# Substitutions in a minibinder designed against YdaF

The target was the putative ribosomal N-acetyltransferase YdaF from Gammaproteobacteria.

Target sequence: MSKSLQSTIPMNHQPMQFGDVTLRAATPEERDSLYELVVRDTSWTAHNAPYLSSQCPTIEEFTQQHFTALCLGEDKRLITVNGQPVGTVSYYWESRESRWLDIGIVIYDPDYWAQGVGYNALILWISHLFEEFDLPRIGLSTWSGNIQMLRCAHKLGLKEEGRVRCVRYYQGQYYDNVFMGVLKEEWNEIISELELPINKNNM

Starting binder sequence: SLKEEAEELAKELKKMAKIKKVEKILDYLLEVVREGGDEEDRKKIKRLIEILKVSGVPPDEEAERLYELIMRRLEGR

The predicted pose of the binder on its target:
């Protein structure tokens, strides 16, 4: 009841930067250019749940499913590298009541897959979400065919929490659903070992 | 009253909205109209109206009319 009266939109999102990676909300003027990013080269679909139906969205579907949320900047944000939009981060509640939150990331531009962009983006995003929601844990699910995401998650210090074997079928092969997560105490230790720049806008 | 006019327009636009995020924006704007927003709310309103216009669900003219009604409501507190 009090939550429905407090369903405000926190729109004053300061950009978050680590290295040359910035997380920010989209601007309304960016819809067409971001849609072009998504559809220009669909190579990213081979890593992003390809065992489901892989369809390029229409601009209306992109707007409904992604762009409006990106403009709000609450549960989705753009990943930019030196100002160039390259992908998105997101979160979703598996259960609000249990405070169970998982995250997602997509890097649409293949030129940025092997440059540590995902690592830097998730350092920012996970840190932000622990502070924003005071959660005990943040996690993600991926599939055993997404080698890049698995390596990134391990480098971030996420632990494998579960694996449902042979539930992802793709190109004649069976793969696993893999659950990864990190506890707040573990994350605090991990980022204390990194030399993150101080964000003056948060002070 | 300006409050009643803004509420009626926002509710009409919600009937047209099929996008969950657009509904969230309109619910927020309704809450601002009912409670009387502060300076932080004022900064958000213009941006939220631009997002509504880009979403393509409400007509641009109706989104602009809602903006004008809300801002007049907040001035007339």
């Amino acid at each position: 009841m009090s939550k429905s009266l407090q369903s405000t939109i926190p729109m004053n999102h300061q950009p978050m930067q680590f290295g040359d990676v910035t997380l920010r909300a989209a601007t309304p003027e960016e819809r067409d250019s971001l849609y072009e990013l998504v559809v220009r080269d669909t190579s990213w679909t081979a890593h992003n749940a390809p065992y489901l139906s892989s369809q390029c969205p229409t601009i209306e579907e992109f707007t409904q499913q992604h762009f409006t949320a990106l403009c709000l900047g609450e549960d989705k944000r753009l990943i930019t590298v030196n100002g160039q939009p390259v992908g998105t981060v997101s979160y979703y509640w598996e259960s609000r009541e249990s405070r169970w939150l998982d995250i997602g990331i997509v890097i649409y531009d293949p030129d940025y897959w092997a440059q540590g962009v995902g690592y830097n983006a998730l350092i920012l995003w996970i840190s932000h979400l622990f502070e924003e929601f005071d959660l005990p844990r943040i996690g993600l699910s991926t599939w055993s065919g997404n080698i890049q995401m698995l390596r990134c998650a391990h480098k971030l210090g996420l632990k494998e929490e579960g694996r449902v074997r042979c539930v992802r079928y793709y190109q004649g092969q069976y793969y696993d659903n893999v659950f990864m997560g990190v506890l707040k105490e573990e994350w605090n230790e991990i980022i204390s070992e990194l030399e993150l720049p101080i964000n003056k806008n948060n002070m | 009253s300006l409050k009643e006019e803004a509420e009626e327009l926002a509710k009409e636009l919600k009937k047209m909205a099929k996008i969950k995020k657009v509904e969230k924006i309109l619910d927020y704007l309704l809450e601002v109209v009912r409670e009387g927003g502060d300076e932080e709310d004022r900064k958000k309103i213009k941006r939220l109206i631009e997002i509504l216009k880009v979403s393509g669900v409400p007509p641009d003219e109706e989104a602009e009319r809602l903006y004008e009604l809300i801002m007049r409501r907040l001035e007339g507190r």

All structures and binding effects described here were predicted by computation rather than measured.

## Glu50Asp

With Glu50Asp, predicted affinity held at about the level of the reference (the best design so far, initially the starting binder). In binder helix 3, both side chains packed against target Pro28, so the shorter acid apparently sufficed. The substitution was not retained.

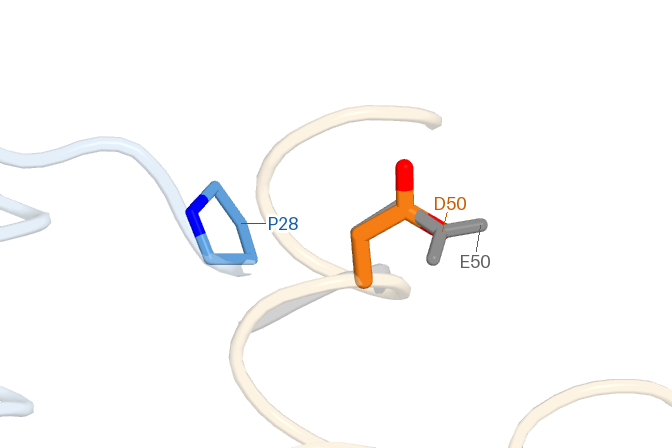
Glu50Asp beside target Pro28, with the old side chain in gray, the new one in orange and target residues in blue. Each close-up shows one of several predicted models, with close polar atoms joined by dashes; the text counts only contacts that most of the models share.

## Ile25Val, Lys44His and Ser55Phe

Carrying Ile25Val, Lys44His and Ser55Phe, the binder was predicted to bind worse than the reference. Ile25, in helix 2, had packed against target Ile9 and Leu72. In helix 3, Lys44 had hydrogen-bonded to the target Ile9 backbone and rested on Met11, while Ser55 grazed target Thr63 and Thr68. The mutant could not be placed reliably, leaving the responsible substitution unknown, and was discarded.

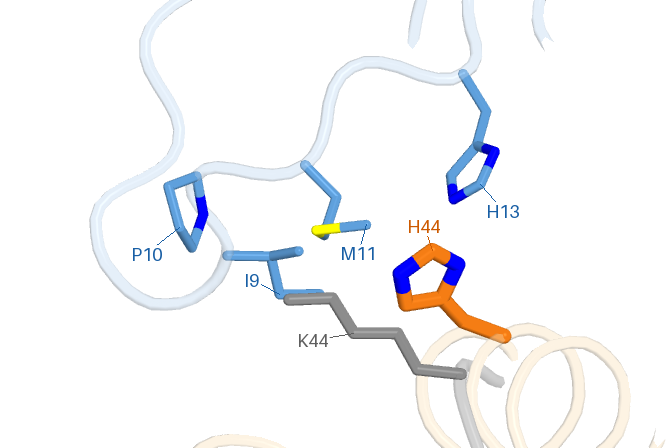
Lys44His with target Ile9, Pro10, Met11 and His13.

## Val54Met

The next substitution, Val54Met, was predicted to hurt binding and was dropped. Val54, in helix 3, had packed against target Pro28 and Phe67, with a backbone hydrogen bond to Arg31. No dependable binding geometry emerged for methionine, which may have been too large for the site.

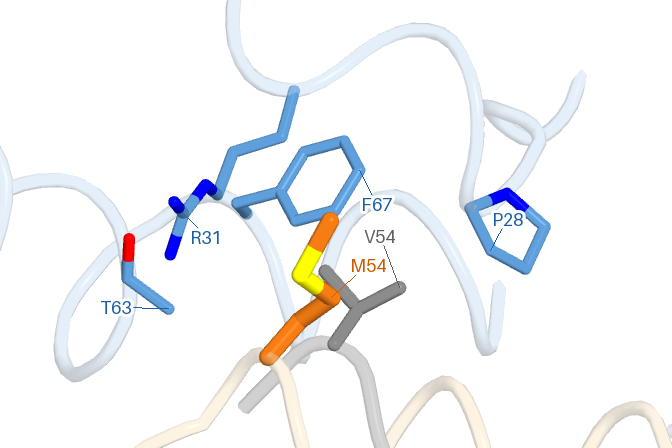
Val54Met with target Pro28, Arg31, Thr63 and Phe67.

## Lys24Leu, Tyr28Gly and Ile51Leu

The Lys24Leu/Tyr28Gly/Ile51Leu mutant, set against the reference, was a weaker predicted binder and was rejected. In helix 2, Lys24 had touched target Ile9 and formed a salt bridge with Glu74, while Tyr28 lay against target Thr8 and Ile9. Ile51, in helix 3, had contacted target Cys71. The mutant's position was uncertain, but losing a charge and an aromatic ring, or reshaping residue 51, could each have contributed.

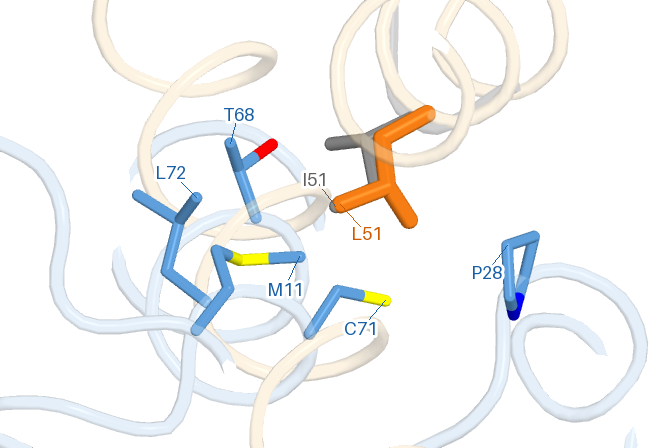
Ile51Leu, overlaid on the earlier design's pose, with target Met11, Pro28, Thr68, Cys71 and Leu72.

## Ile19Tyr, Tyr28Gln and Arg47Met

As a result of Ile19Tyr, Tyr28Gln and Arg47Met, predicted affinity decreased. Ile19, in a binder loop, had rested on target Gln64, and Tyr28 on target Thr8 and Ile9. Arg47, in helix 3, had packed against target Met11 and hydrogen-bonded to the backbone of Ala26 and Cys71, bonds a methionine side chain cannot donate. No reliable complex was obtained, the effects could not be separated, and the reference stood.

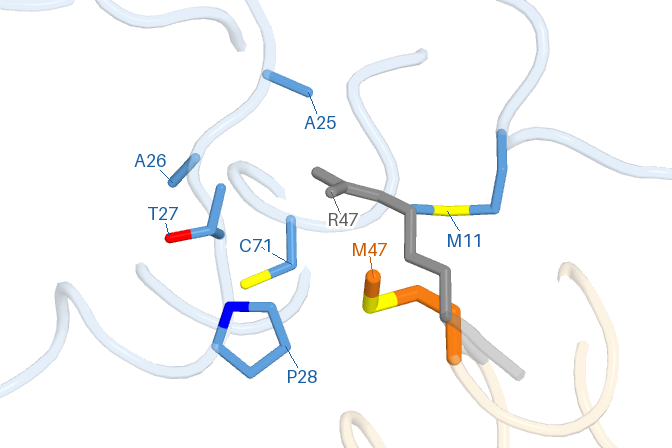
Arg47Met with target Met11, Ala25, Ala26, Thr27, Pro28 and Cys71.

## Ile51Met

With Ile51Met, the binder was expected to bind less well than the reference, which was kept. Isoleucine had packed against target Cys71, whereas the methionine mutant found no convincing placement. Together with the earlier leucine-containing mutant, this suggested a preference for isoleucine's β-branched shape over hydrophobicity alone.

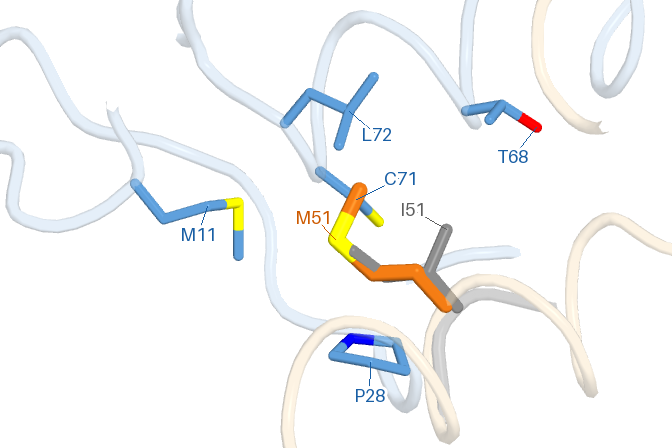
Ile51Met, overlaid on the earlier design's pose, with target Met11, Pro28, Thr68, Cys71 and Leu72.

## Ile19Asn

Ile19Asn came next and was predicted to help binding greatly. Where isoleucine had only packed against target Gln64, asparagine hydrogen-bonded to it, and binder Ser55 gained a backbone hydrogen bond to the same residue. A small amide probably suited this polar neighbor better than a hydrocarbon did. This mutant became the reference.

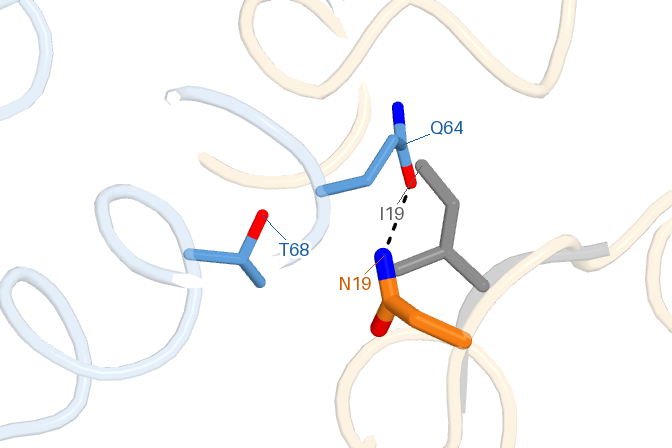
Ile19Asn with target Gln64 and Thr68.

## Lys21Tyr

Relative to the reference, the Lys21Tyr mutant was a stronger predicted binder. Lys21, in helix 2, had packed against target Thr68, Ala69 and Leu72 and formed a salt bridge with Asp75. Tyrosine kept that packing and both packed against and hydrogen-bonded to Asp75, although binder Glu35 lost contact with target Leu5. The ring plausibly covered the patch better while its hydroxyl satisfied the acid. The substitution was carried forward.

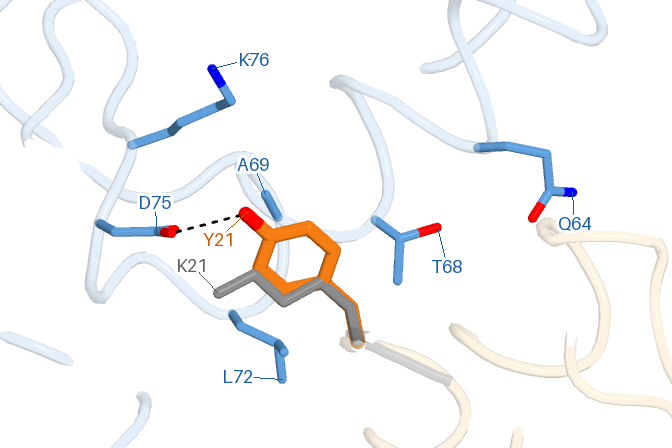
Lys21Tyr with target Gln64, Thr68, Ala69, Leu72, Asp75 and Lys76.

## Glu50Met

Glu50Met lowered predicted affinity and was not kept. Methionine still packed against target Pro28, and binder Val54 gained contact with target Arg31, but the hydrogen bonds from binder Asn19 and Ser55 to target Gln64 disappeared. Since aspartate had been tolerated, an acidic residue here may have helped seat the binder.

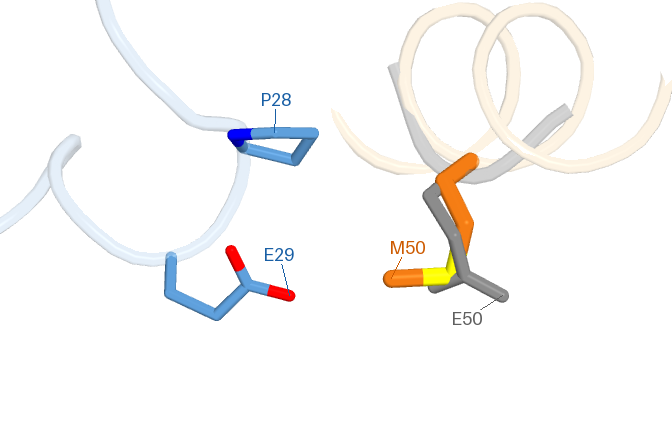
Glu50Met with target Pro28 and Glu29.

## Leu48Lys

Bearing Leu48Lys, the binder was predicted to bind far worse than the reference, which remained in place. Leu48, in helix 3, had packed against target Ile9 and Met11, whereas lysine lay against target Leu72. Binder Arg47 also left target Met11, though it gained a hydrogen bond to the Cys71 backbone. A charge probably fitted poorly among these nonpolar side chains.

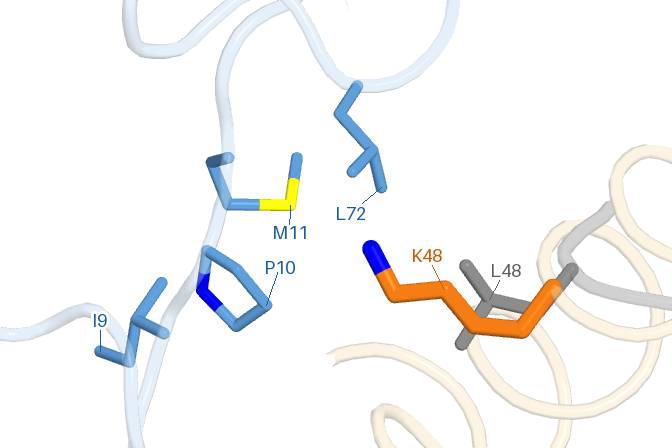
Leu48Lys with target Ile9, Pro10, Met11 and Leu72.

## Lys18Ile, Tyr21Met and Glu50Phe

Lys18Ile, Tyr21Met and Glu50Phe were tested together. They were predicted to hurt binding severely and were discarded. Loop residue Lys18 had only brushed target Gln64, but the other substitutions removed the tyrosine hydroxyl that could bond to target Asp75 and the acid beside target Pro28. Either loss might have mattered, although no trustworthy complex was available to explain the result.

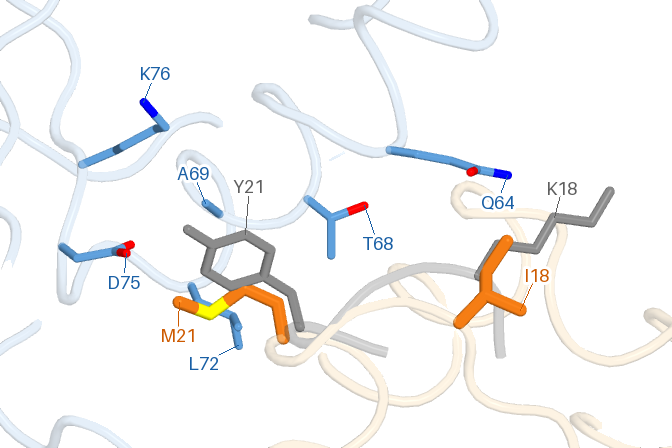
Tyr21Met and Lys18Ile with target Gln64, Thr68, Ala69, Leu72, Asp75 and Lys76.

## Glu31Asp, Val32Ala and Val57Phe

The Glu31Asp/Val32Ala/Val57Phe mutant was a stronger predicted binder than the reference and replaced it. In helix 2, residue 31 lost its packing against target Leu5, and the marginal contact of residue 32 moved from Leu5 to Ile9. Loop residue 57 lost its slight contact with target Gln64.

Elsewhere, binder Tyr28 gained packing against target Pro10 and Glu74 and a hydrogen bond to Glu74. Binder Lys24 left target Ile9, and hydrogen bonds from binder Asn19 and Ser55 to target Gln64 were lost. The benefit may therefore have arisen indirectly through Tyr28, and no single substitution could be credited.

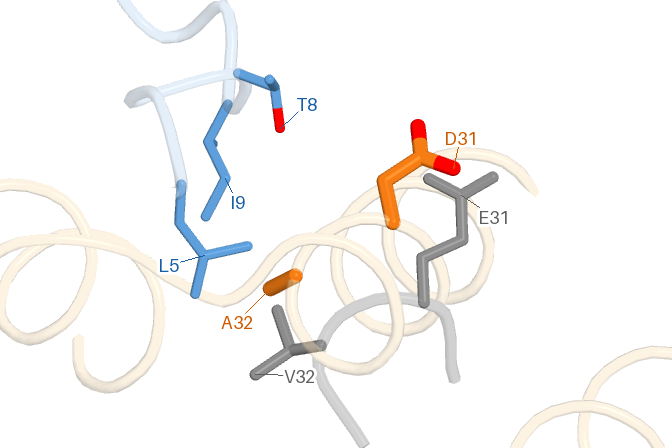
Glu31Asp and Val32Ala with target Leu5, Thr8 and Ile9.

## Glu68Asp

Following Glu68Asp, computed affinity was essentially unchanged. Neither side chain at this position in binder helix 4 made persistent contact with the target, consistent with the neutral result. Glutamate was retained.

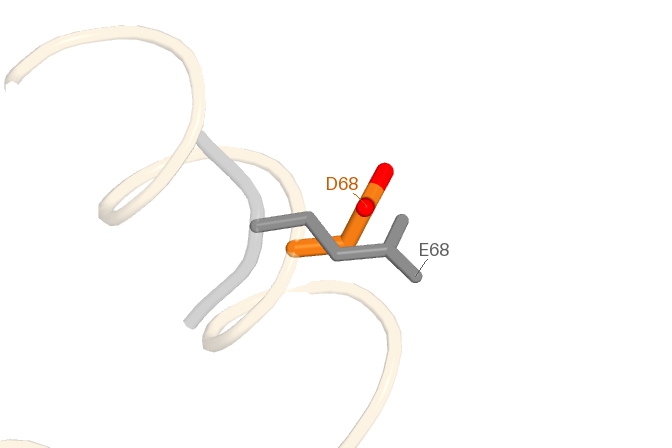
Glu68Asp, with no target residue near enough to be drawn.

## Tyr21Glu, Gly36Leu and Arg47Tyr

Carrying Tyr21Glu, Gly36Leu and Arg47Tyr, the binder was predicted to bind much worse than the reference and was rejected. Glu21 kept the packing against target Thr68, Ala69 and Leu72 but placed a negative charge near Asp75, probably causing repulsion. Loop residue 36 lost its faint contact with target Gln6. Tyr47 preserved the contacts with target Met11 and the Ala26 backbone but exchanged His13 for Pro28. The binder shifted, and its Tyr28 lost target Pro10 and Glu74. The individual contributions remained unresolved.

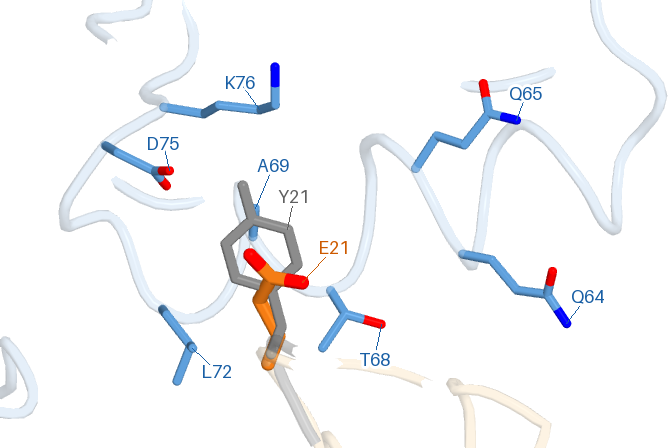
Tyr21Glu with target Gln64, Gln65, Thr68, Ala69, Leu72, Asp75 and Lys76.

## Lys24Tyr, Ile25Leu and Val54Ile

The next mutant combined Lys24Tyr, Ile25Leu and Val54Ile. It was predicted to impair binding greatly and was not adopted. Tyr24 made no lasting target contact, forfeiting the salt bridge to Glu74. Leu25 still packed against target Leu72, and Ile54 kept target Pro28 and Phe67 but lost the backbone hydrogen bond to Arg31. Binder Tyr28 also left target Glu74, and binder Asp41 lost its packing against target Ser7. Releasing Glu74 was a plausible cause, though not an isolated one.

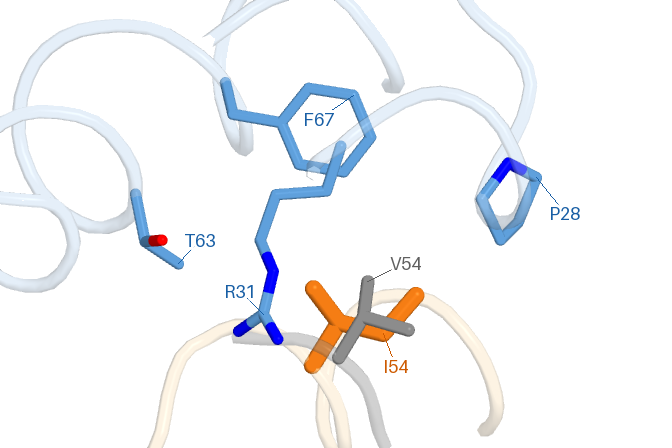
Val54Ile with target Pro28, Arg31, Thr63 and Phe67.

## Gly36Ile

Compared with the reference, the Gly36Ile mutant was a far weaker predicted binder and was dropped. Glycine had only skimmed target Gln6, isoleucine made no stable contact, and binder Leu48 lost its packing against target Ile9. These changes hardly explained so large an effect. The loop may have needed glycine's backbone freedom, which would also fit the Gly36Leu-containing mutant.

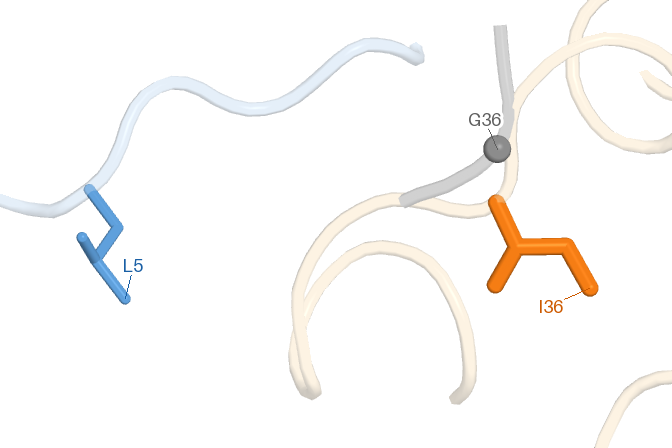
Gly36Ile with target Leu5.

## Leu30Ile

With Leu30Ile, predicted affinity stayed about the same. Neither isomer at this helix 2 position engaged the target consistently, and the reference was unchanged.

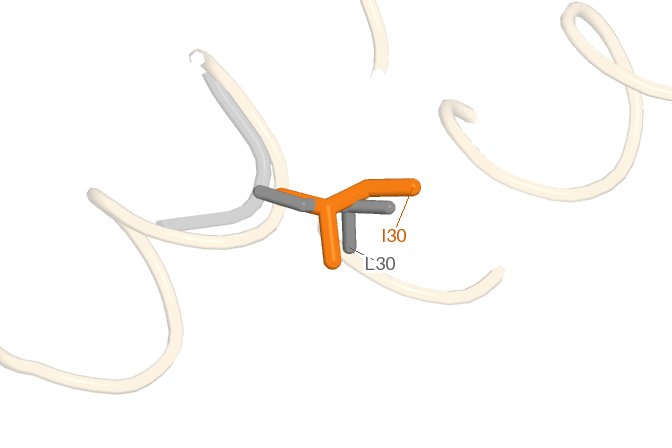
Leu30Ile, with no target residue within drawing range.

## Final design and target preferences

The best design carried Ile19Asn, Lys21Tyr, Glu31Asp, Val32Ala and Val57Phe. It was predicted to bind far better than the starting binder, with a confidently modelled interface.

Final binder sequence: SLKEEAEELAKELKKMAKNKYVEKILDYLLDAVREGGDEEDRKKIKRLIEILKVSGFPPDEEAERLYELIMRRLEGR

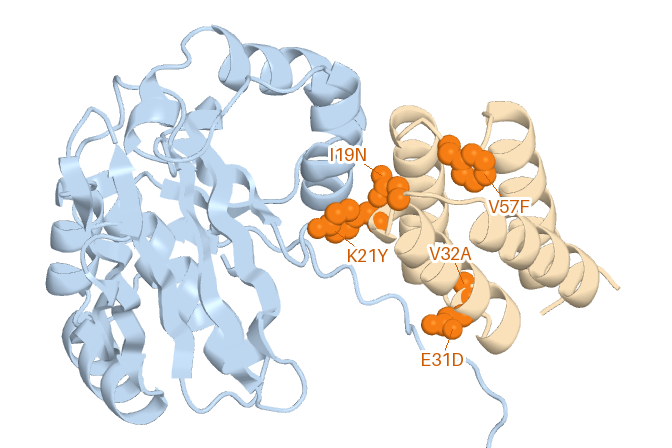
The final complex, with the target in pale blue, the binder in pale orange and side chains differing from the start as orange spheres.

The predictions favored a small polar residue at binder position 19, where asparagine hydrogen-bonded to the target Gln64 backbone in the final model. At position 21 they favored tyrosine, covering target Thr68, Ala69 and Leu72 and bonding to Asp75. Target Glu74 was held by the positive charge of Lys24 and a hydrogen bond from Tyr28, while Ile25 packed against target Leu72.

Along binder helix 3, the predictions favored nonpolar Leu48 against target Ile9 and Met11, β-branched Ile51 against target Cys71, and compact Val54 against target Pro28 and Phe67. Lys44 and Arg47 donated hydrogen bonds to the target backbone, and Asp41 and Ser55 bonded to target Ser7 and Thr68, respectively. These polar residues, like those at 24, 25 and 28, were never substituted alone, so their individual importance remained uncertain.

Conservative substitutions were tolerated at binder positions 30, 50 and 68. The predictions argued against a positive charge at 48, methionine at 51, larger side chains at 54, nonpolar residues at 50, bulky replacements for Gly36 and, more tentatively, an acid at 21 facing target Asp75.